A phenylalanine sits on a strand of our target, a fungal cytidine deaminase, among small alanines and glycines, with a tryptophan nearby. Against this surface lies a three-helix minibinder of 66 residues.

Here is the target: MEDSDEEEEKRGRGTGPYSKFRVGCAVLTRDGRYVQGANIENAAYPVGLCAERVALSTAAVEGARPGDIRAVAIAADASTPTSPCGMCRQFINEFATATTPIIMFDKEGKWVVMTVEQLLPMGFGPDQLRRSDDAAAAMRD

And here is the starting binder: MEEELIENLERIQRLAGLNISPLNKLEAALAVIEIFIKYGDEEEKEEFEEAKKIIEERIEEAKKAQ

The two are predicted to dock like this:
């Protein structure tokens, strides 16, 4: 897995953070706020957080509710537009509607725009949970 | 509306350390606005149509400046 030894010695290998891969995410809310995230790495790589989950978690802590998300934009230092992983698609579905646009850029500025429904067809969300009767009925709806 | 979308895209390019061309950002924003027009509330549709016209004009201006 090594690059040439000379190139790695010159630059120094593996400075923290651990990957050379950068992802940015910015969530635009319906009331005009911007909530940002970037990938957060962990030395145990599977523990890391994708940029989308950082941004959406921050939005949730700041008071975002289901359906408050106007658009989600993602850019990655990659040669093709990088789509959210499956867990991030489910996470986005919690705070957005089926028609919310997801914008994906690569490092060369190529882009793809898809809706949440296109990325996660027939997704499970708050409406499905309320109707399923597998949780106690809430009188507040 | 179009200004909020462009600002959103500028934020992600800064976060990812990329330099995305203004034309590519405008074209992506247009695609987003067309989704808003197709699926959006009737009450917001006029706002989205106005944003579309503004972005289309900015795209044409960017192409002519080449």
């Amino acid at each position: 897995m090594e690059d040439s030894d000379e190139e790695e010695e010159k630059r120094g290998r593996g400075t923290g953070p651990y990957s050379k891969f950068r992802v940015g995410c910015a969530v635009l809310t319906r009331d005009g706020r911007y909530v940002q995230g970037a990938n957060i790495e962990n030395a145990a790589y599977p523990v890391g957080l994708c940029a989308e989950r950082v941004a959406l978690s921050t939005a949730a802590v700041e008071g975002a509710r289901p359906g408050d998300i106007r658009a989600v934009a993602i850019a990655a230092d990659a040669s093709t537009p990088t789509s959210p992983c499956g867990m991030c698609r489910q996470f986005i579905n919690e705070f957005a509607t089926a028609t919310t646009p997801i914008i994906m850029f690569d490092k060369e500025g190529k882009w793809v725009v898809m809706t949440v429904e296109q990325l996660l067809p027939m997704g499970f969300g708050p409406d499905q949970l309320r109707r399923s009767d597998d949780a106690a009925a809430a009188m507040r709806d | 509306m179009e200004e909020e979308l462009i600002e959103n895209l500028e934020r992600i390019q800064r976060l990812a350390g990329l330099n995305i061309s203004p034309l590519n950002k405008l074209e992506a924003a247009l695609a987003v606005i067309e989704i808003f027009i197709k699926y959006g509330d009737e009450e917001e549709k006029e706002e989205f149509e106005e944003a579309k016209k503004i972005i289309e004009e900015r795209i044409e201006e960017a192409k002519k400046a080449q």

Nothing here is measured in a lab: every structure and every effect is a computer prediction. That phenylalanine is the target's F105. Replacements are always in the binder, and each candidate is built on the incumbent, the best design so far.

We begin with E4F, E7D and R11E in the first helix. All three original residues touch the target's Y34, and R11 hydrogen-bonds to its Q36. The predicted effect on affinity is detrimental. E11 keeps that bond, but F4 and D7 leave the tyrosine, which may loosen this end of the helix.

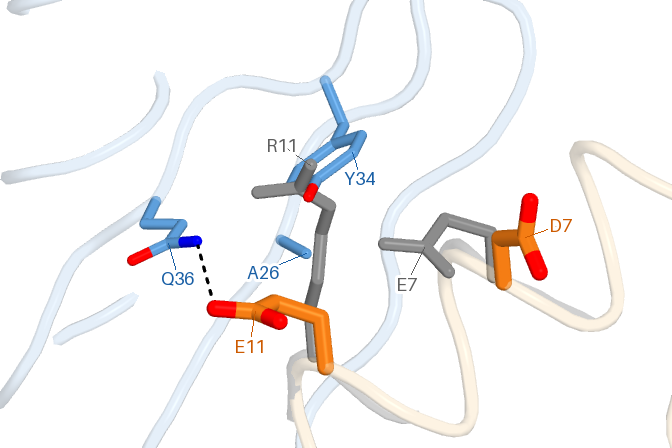
R11E and E7D near the target's A26, Y34 and Q36, with old side chains gray, new ones orange and target residues blue. The close-ups each come from a single predicted structure, whose polar contacts are dashed; some don't hold up in repeat predictions, and the text doesn't count them.

Next come A16R and I20V. A16 rests on the target's A75, and I20 on its F105 and G109. This variant is predicted to engage less strongly than the incumbent. R16 forms a salt bridge with the target's D77 but approaches its like-charged R22, and V20 has no stable contact. Either drawback could outweigh the bridge.

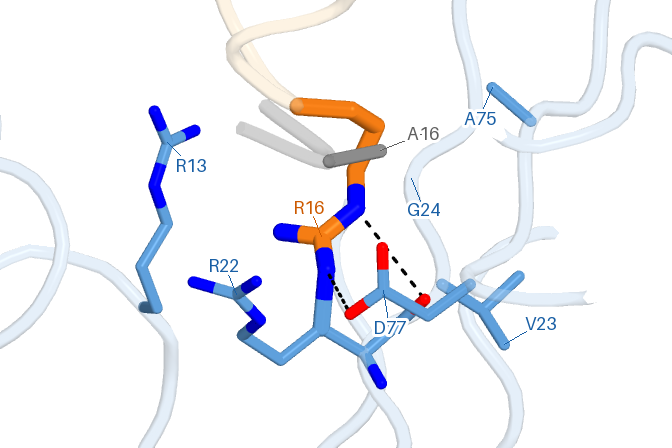
A16R with the target's R22, A75 and D77.

Now take V32L and E44I. V32 lies against the target's P101, I103 and V113, while E44 pairs with its R70. With these replacements, the binder should bind much less strongly. L32 keeps only the proline, and I44 cannot form a salt bridge, so both shape and charge may suffer.

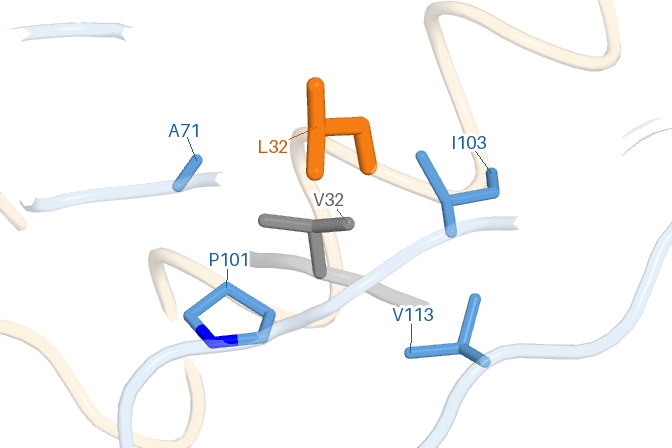
V32L with the target's P101, I103 and V113.

Consider E4V, G17W and N24M. E4 touches the target's L28 and Y34, G17 grazes its R22, and N24 hydrogen-bonds to its G109 backbone. The computed effect on affinity is unfavorable. W17 finds a broad surface, but the binder shifts, V4 disengages and the N24 bond disappears. The added bulk may displace more than it contributes.

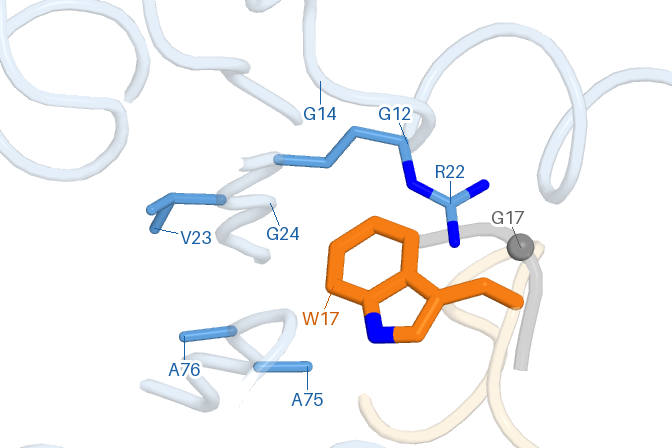
G17W with the target's R22, V23, G24 and A75.

We turn to L15Q and E44K. L15 covers the target's G24 and Q36, and E44 bridges to its R70. Modelled engagement is far weaker than the incumbent's. No reliable placement emerges, so we can only suspect the loss of a hydrophobic side chain, or a lysine now facing an arginine.

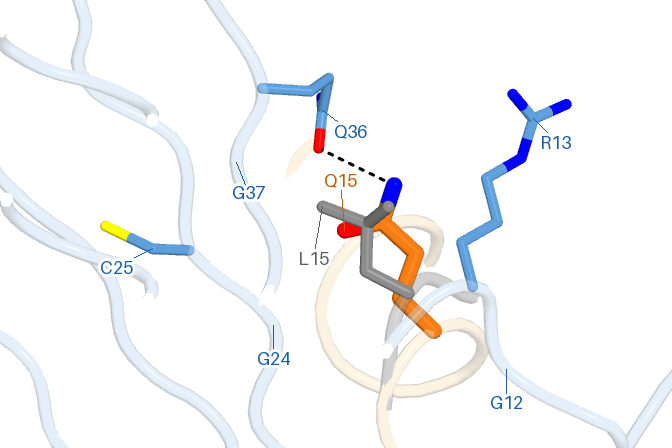
L15Q with the target's G24, C25 and Q36.

What about E7L and F48Y? E7 leans on the target's Y34, and F48, in the third helix, just brushes its R70. Make these changes and binding is expected to weaken greatly. Y48 hydrogen-bonds to the arginine, but L7 loses the tyrosine and the binder's N8 loses the target's A26. A peripheral bond apparently cannot compensate.

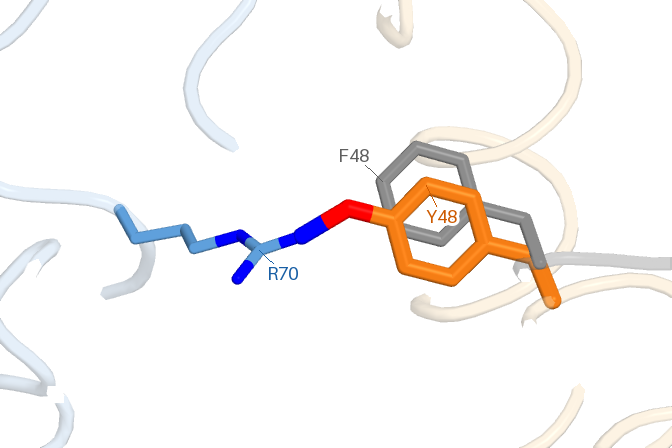
F48Y with the target's R70.

The next candidate carries L18Q and N24Q. L18, in a loop, meets the target's D77 and K107, while N24 bonds to its G109. The predicted effect on affinity is harmful. Both glutamines make only glancing contact and the binder shifts, suggesting that the originals help hold it in position.

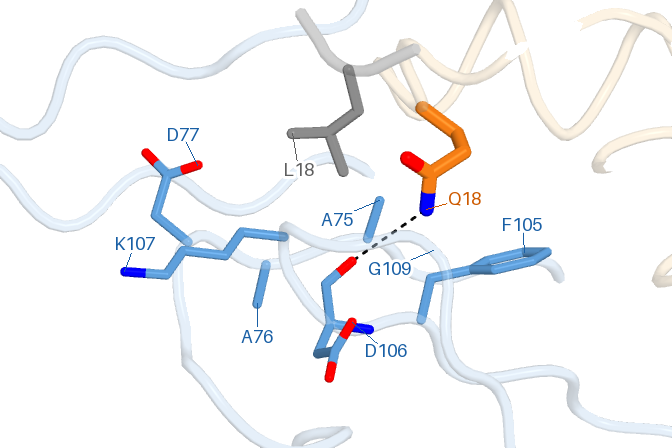
L18Q with the target's D77, F105 and K107.

Now come I20V, K25W and V32W. I20 touches the target's F105, K25 skims it, and V32 sits by its P101 and I103. This variant is computed to engage far less strongly. Its position is too uncertain to read contacts from, though tryptophan may be too large for the space valine filled.

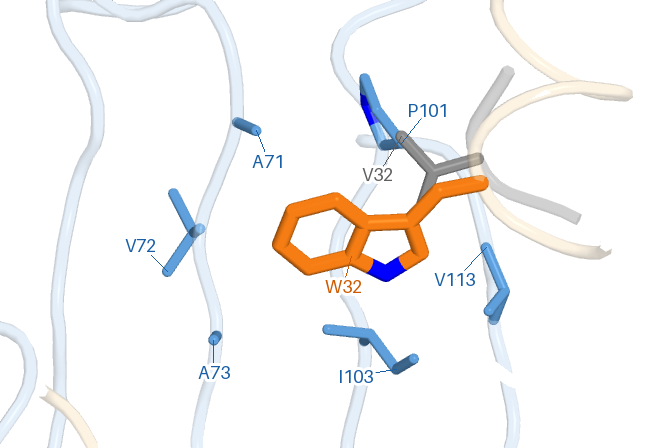
V32W with the target's P101, I103 and V113.

Take M1F, E7V and L18M. M1 grazes the target's R70, E7 touches its Y34, and L18 its D77 and K107. So edited, the binder should bind much more weakly. M18 spreads across the target's A75, A76 and F105, but F1 and V7 hold nothing steadily, and E4 lets go. The first helix may lose more than the loop gains.

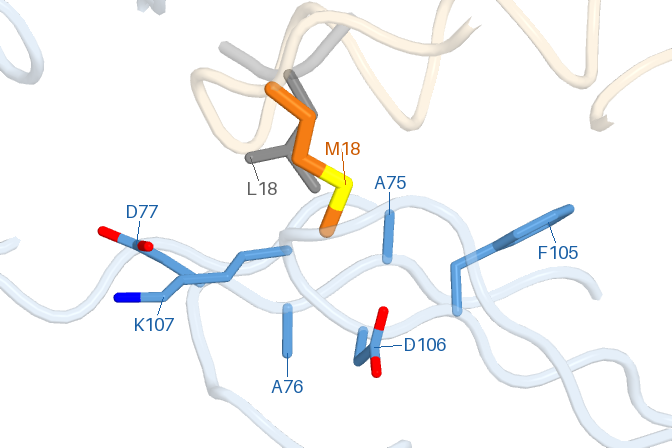
L18M with the target's A75, A76, F105 and K107.

Then we have L5V and R11L. L5 lightly touches the target's L28 and A71, while R11 lies on its Y34 and bonds to its Q36. The expected effect on affinity is negative. L11 still touches the glutamine but loses both bond and tyrosine, plausibly because leucine is shorter and nonpolar.

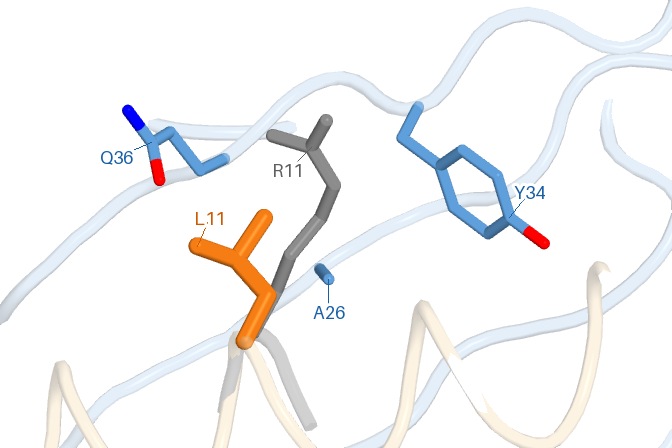
R11L with the target's Y34 and Q36.

Next are I12A and I35D. I12 contacts a broad patch of target strands, including G24, A26, A73 and F105, and I35 touches the target's P101 and T115. This variant is predicted to engage more strongly, and becomes the incumbent. A12 retains the target's C25 and A73, D35 retains its P101, and the binder's A16 reaches its V23. Perhaps a smaller residue at 12 lets the helix settle, though the replacements are not separated.

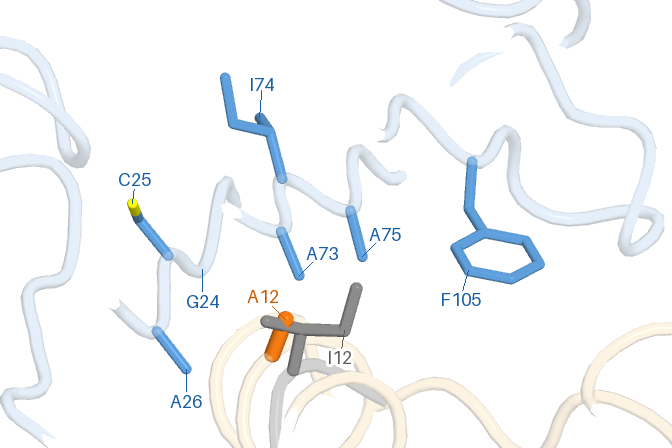
I12A with the target's C25, A26, A73 and F105.

On that background we try N8M, A28M and V32I. N8 touches the target's A26, L28 and Y34, A28 its F105 and W111, and V32 its P101 and I103. With these, the binder is expected to bind more strongly, and all three carry forward. M8 extends to the target's A71, V72 and A73, M28 adds its I103, and I32 keeps the proline and isoleucine. Flexible methionines probably fill hydrophobic space, but the credit belongs to the trio.

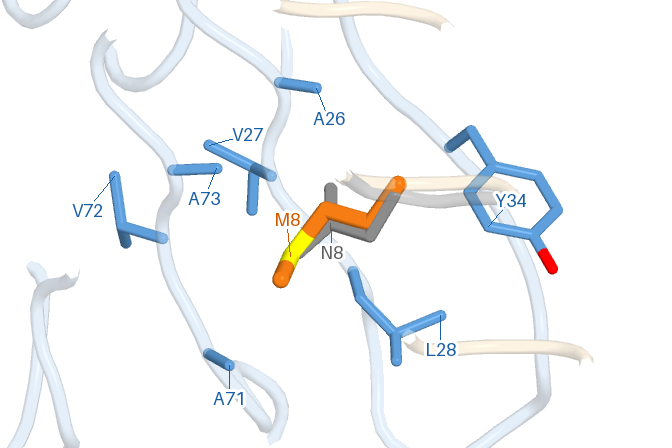
N8M with the target's A26, L28, Y34 and A73.

Now consider N24K, F36L and K45R. N24 bonds to the target's G109, F36 lies on its R70 and P101, and K45 has no regular partner. Effect on affinity: essentially none expected, so the incumbent stays. K24 touches the glycine without the bond, L36 keeps both partners, and R45 stays unengaged. That hydrogen bond seems dispensable here.

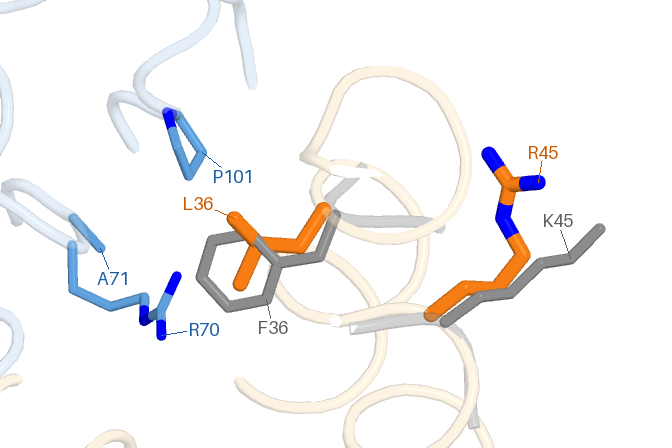
F36L and K45R with the target's R70, A71 and P101.

We move to L15M and D35I. L15 covers the target's G24 and Q36, and D35 touches its P101 and V113. This variant is modelled to engage about as strongly as the incumbent, which remains. M15 keeps its partners and adds the target's G12 and G37, while I35 matches the aspartate's contacts. Restoring isoleucine without evident cost hints that I12A drove the earlier gain.

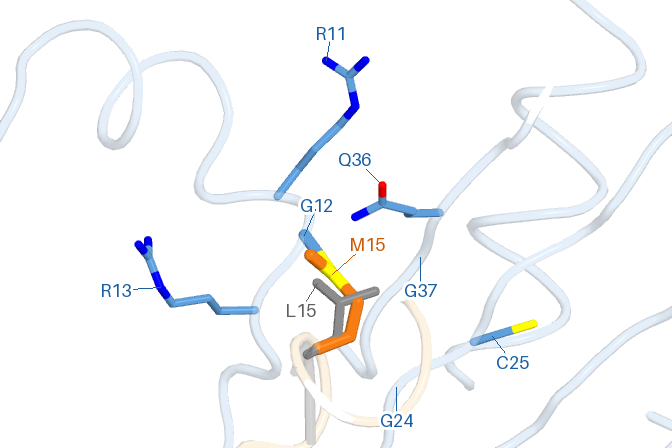
L15M with the target's G12, G24, Q36 and G37.

Here are L9A, Q13E and F36L. L9 and Q13 both touch the target's F105, L9 also its I103, and F36 its R70 and P101. Edited this way, the binder should bind about as strongly, and the incumbent stands. A9 largely withdraws, but E13 and L36 keep their partners. A new salt bridge from the binder's D41 to the target's R30 may offset the loss.

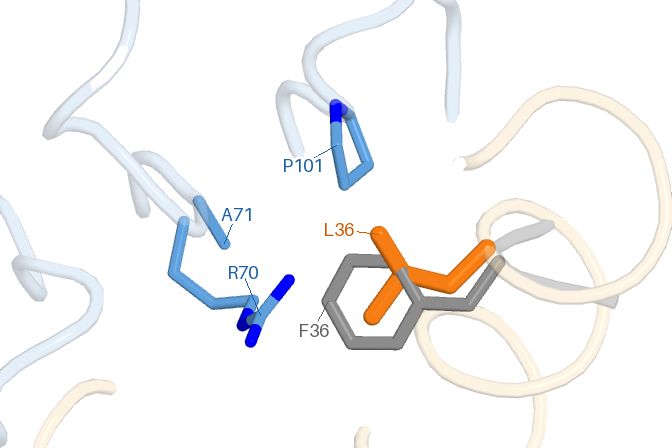
F36L with the target's R70, A71 and P101.

Now L9A is paired with E10V. L9 rests on the target's I103 and F105, while E10 has no consistent contact. The predicted effect on affinity is strongly detrimental. A9 still touches the phenylalanine, though A12 and L18 lose it, and V10 stays unengaged. Since L9A was just tolerated, valine's poor fit to helices might matter, but the contacts do not explain so large a drop.

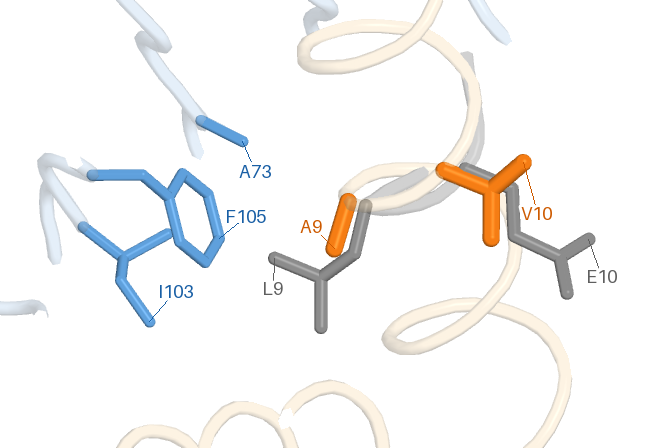
L9A and E10V with the target's A73, I103 and F105.

Take L15A, M28F and A31V. L15 covers the target's G24 and Q36, M28 spans its I103, F105 and W111, and A31 touches that tryptophan. This variant is predicted to engage far less strongly. No dependable arrangement appears. Alanine may leave a gap, or the bulkier pair may crowd the tryptophan.

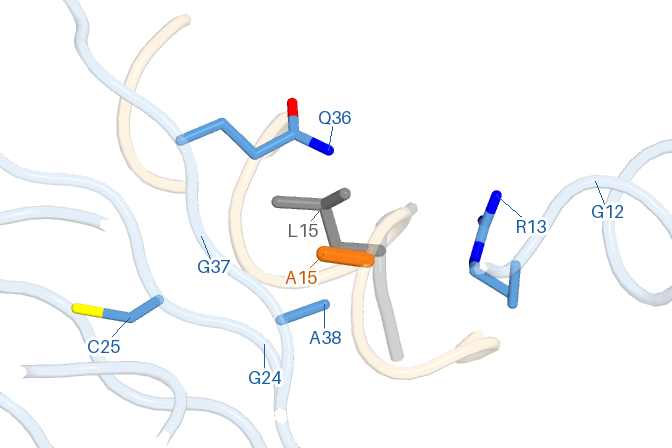
L15A with the target's G24, Q36 and G37.

Consider E7I, R11N and I20F. E7 and R11 touch the target's Y34, R11 bonds to its Q36, and I20 meets its F105, K107 and G109. With these replacements, binding is expected to weaken. I7 and F20 keep their partners, but N11 loses the tyrosine and the bond, and L18 loses the target's A76 and F105. Short reach at 11 or crowding in the loop could be responsible.

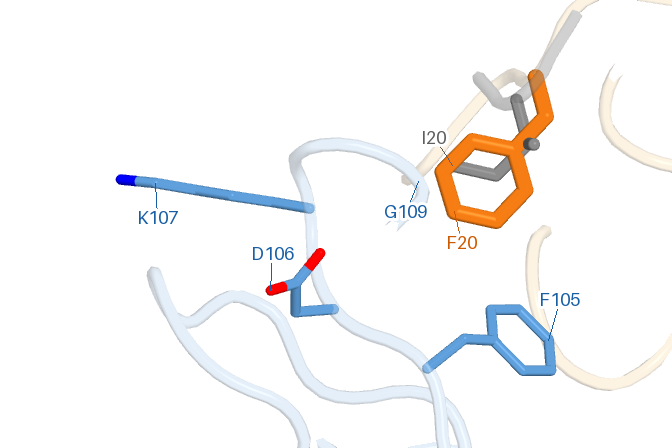
I20F with the target's F105, K107 and G109.

Our best design therefore carries N8M, I12A, A28M, V32I and I35D, and is predicted to bind far more strongly than the start, with a confidently modelled interface.

Its sequence is: MEEELIEMLERAQRLAGLNISPLNKLEMALAIIEDFIKYGDEEEKEEFEEAKKIIEERIEEAKKAQ

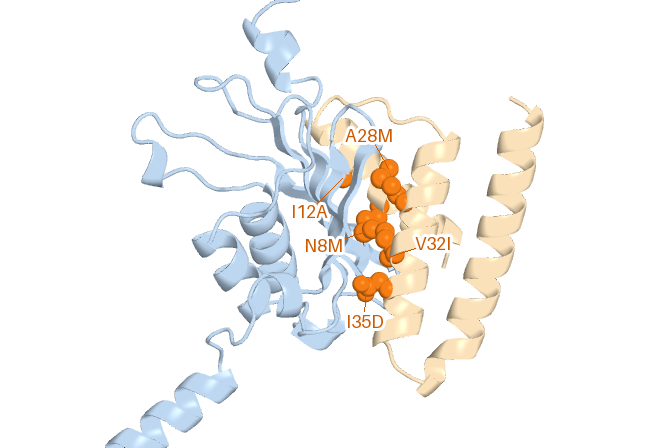
The final complex, target pale blue and binder pale orange, with side chains that differ from the start as orange spheres.

So what does this target want? The predictions favor hydrophobic side chains sized to its strands: methionine at binder position 8 beside a small alanine at 12, methionine at 28 against the target's F105 and W111, and isoleucine at 32 against its P101 and I103. Position 15 suits leucine or methionine, and the loop does best with L18 and I20. Around the rim, the predictions favor keeping the binder's E4, E7 and R11 near the target's L28, Y34 and Q36, and an acidic residue at 44 facing its R30 and R70. Positions 35 and 36 appear more forgiving.

They argue against leucine or tryptophan at 32, glutamine or alanine at 15, bulk at 16 or 17, and removing the negative charge at 44. Each of these lessons comes from combined replacements, so they remain inferences, but the predictions repeatedly favor fit over simply adding contacts.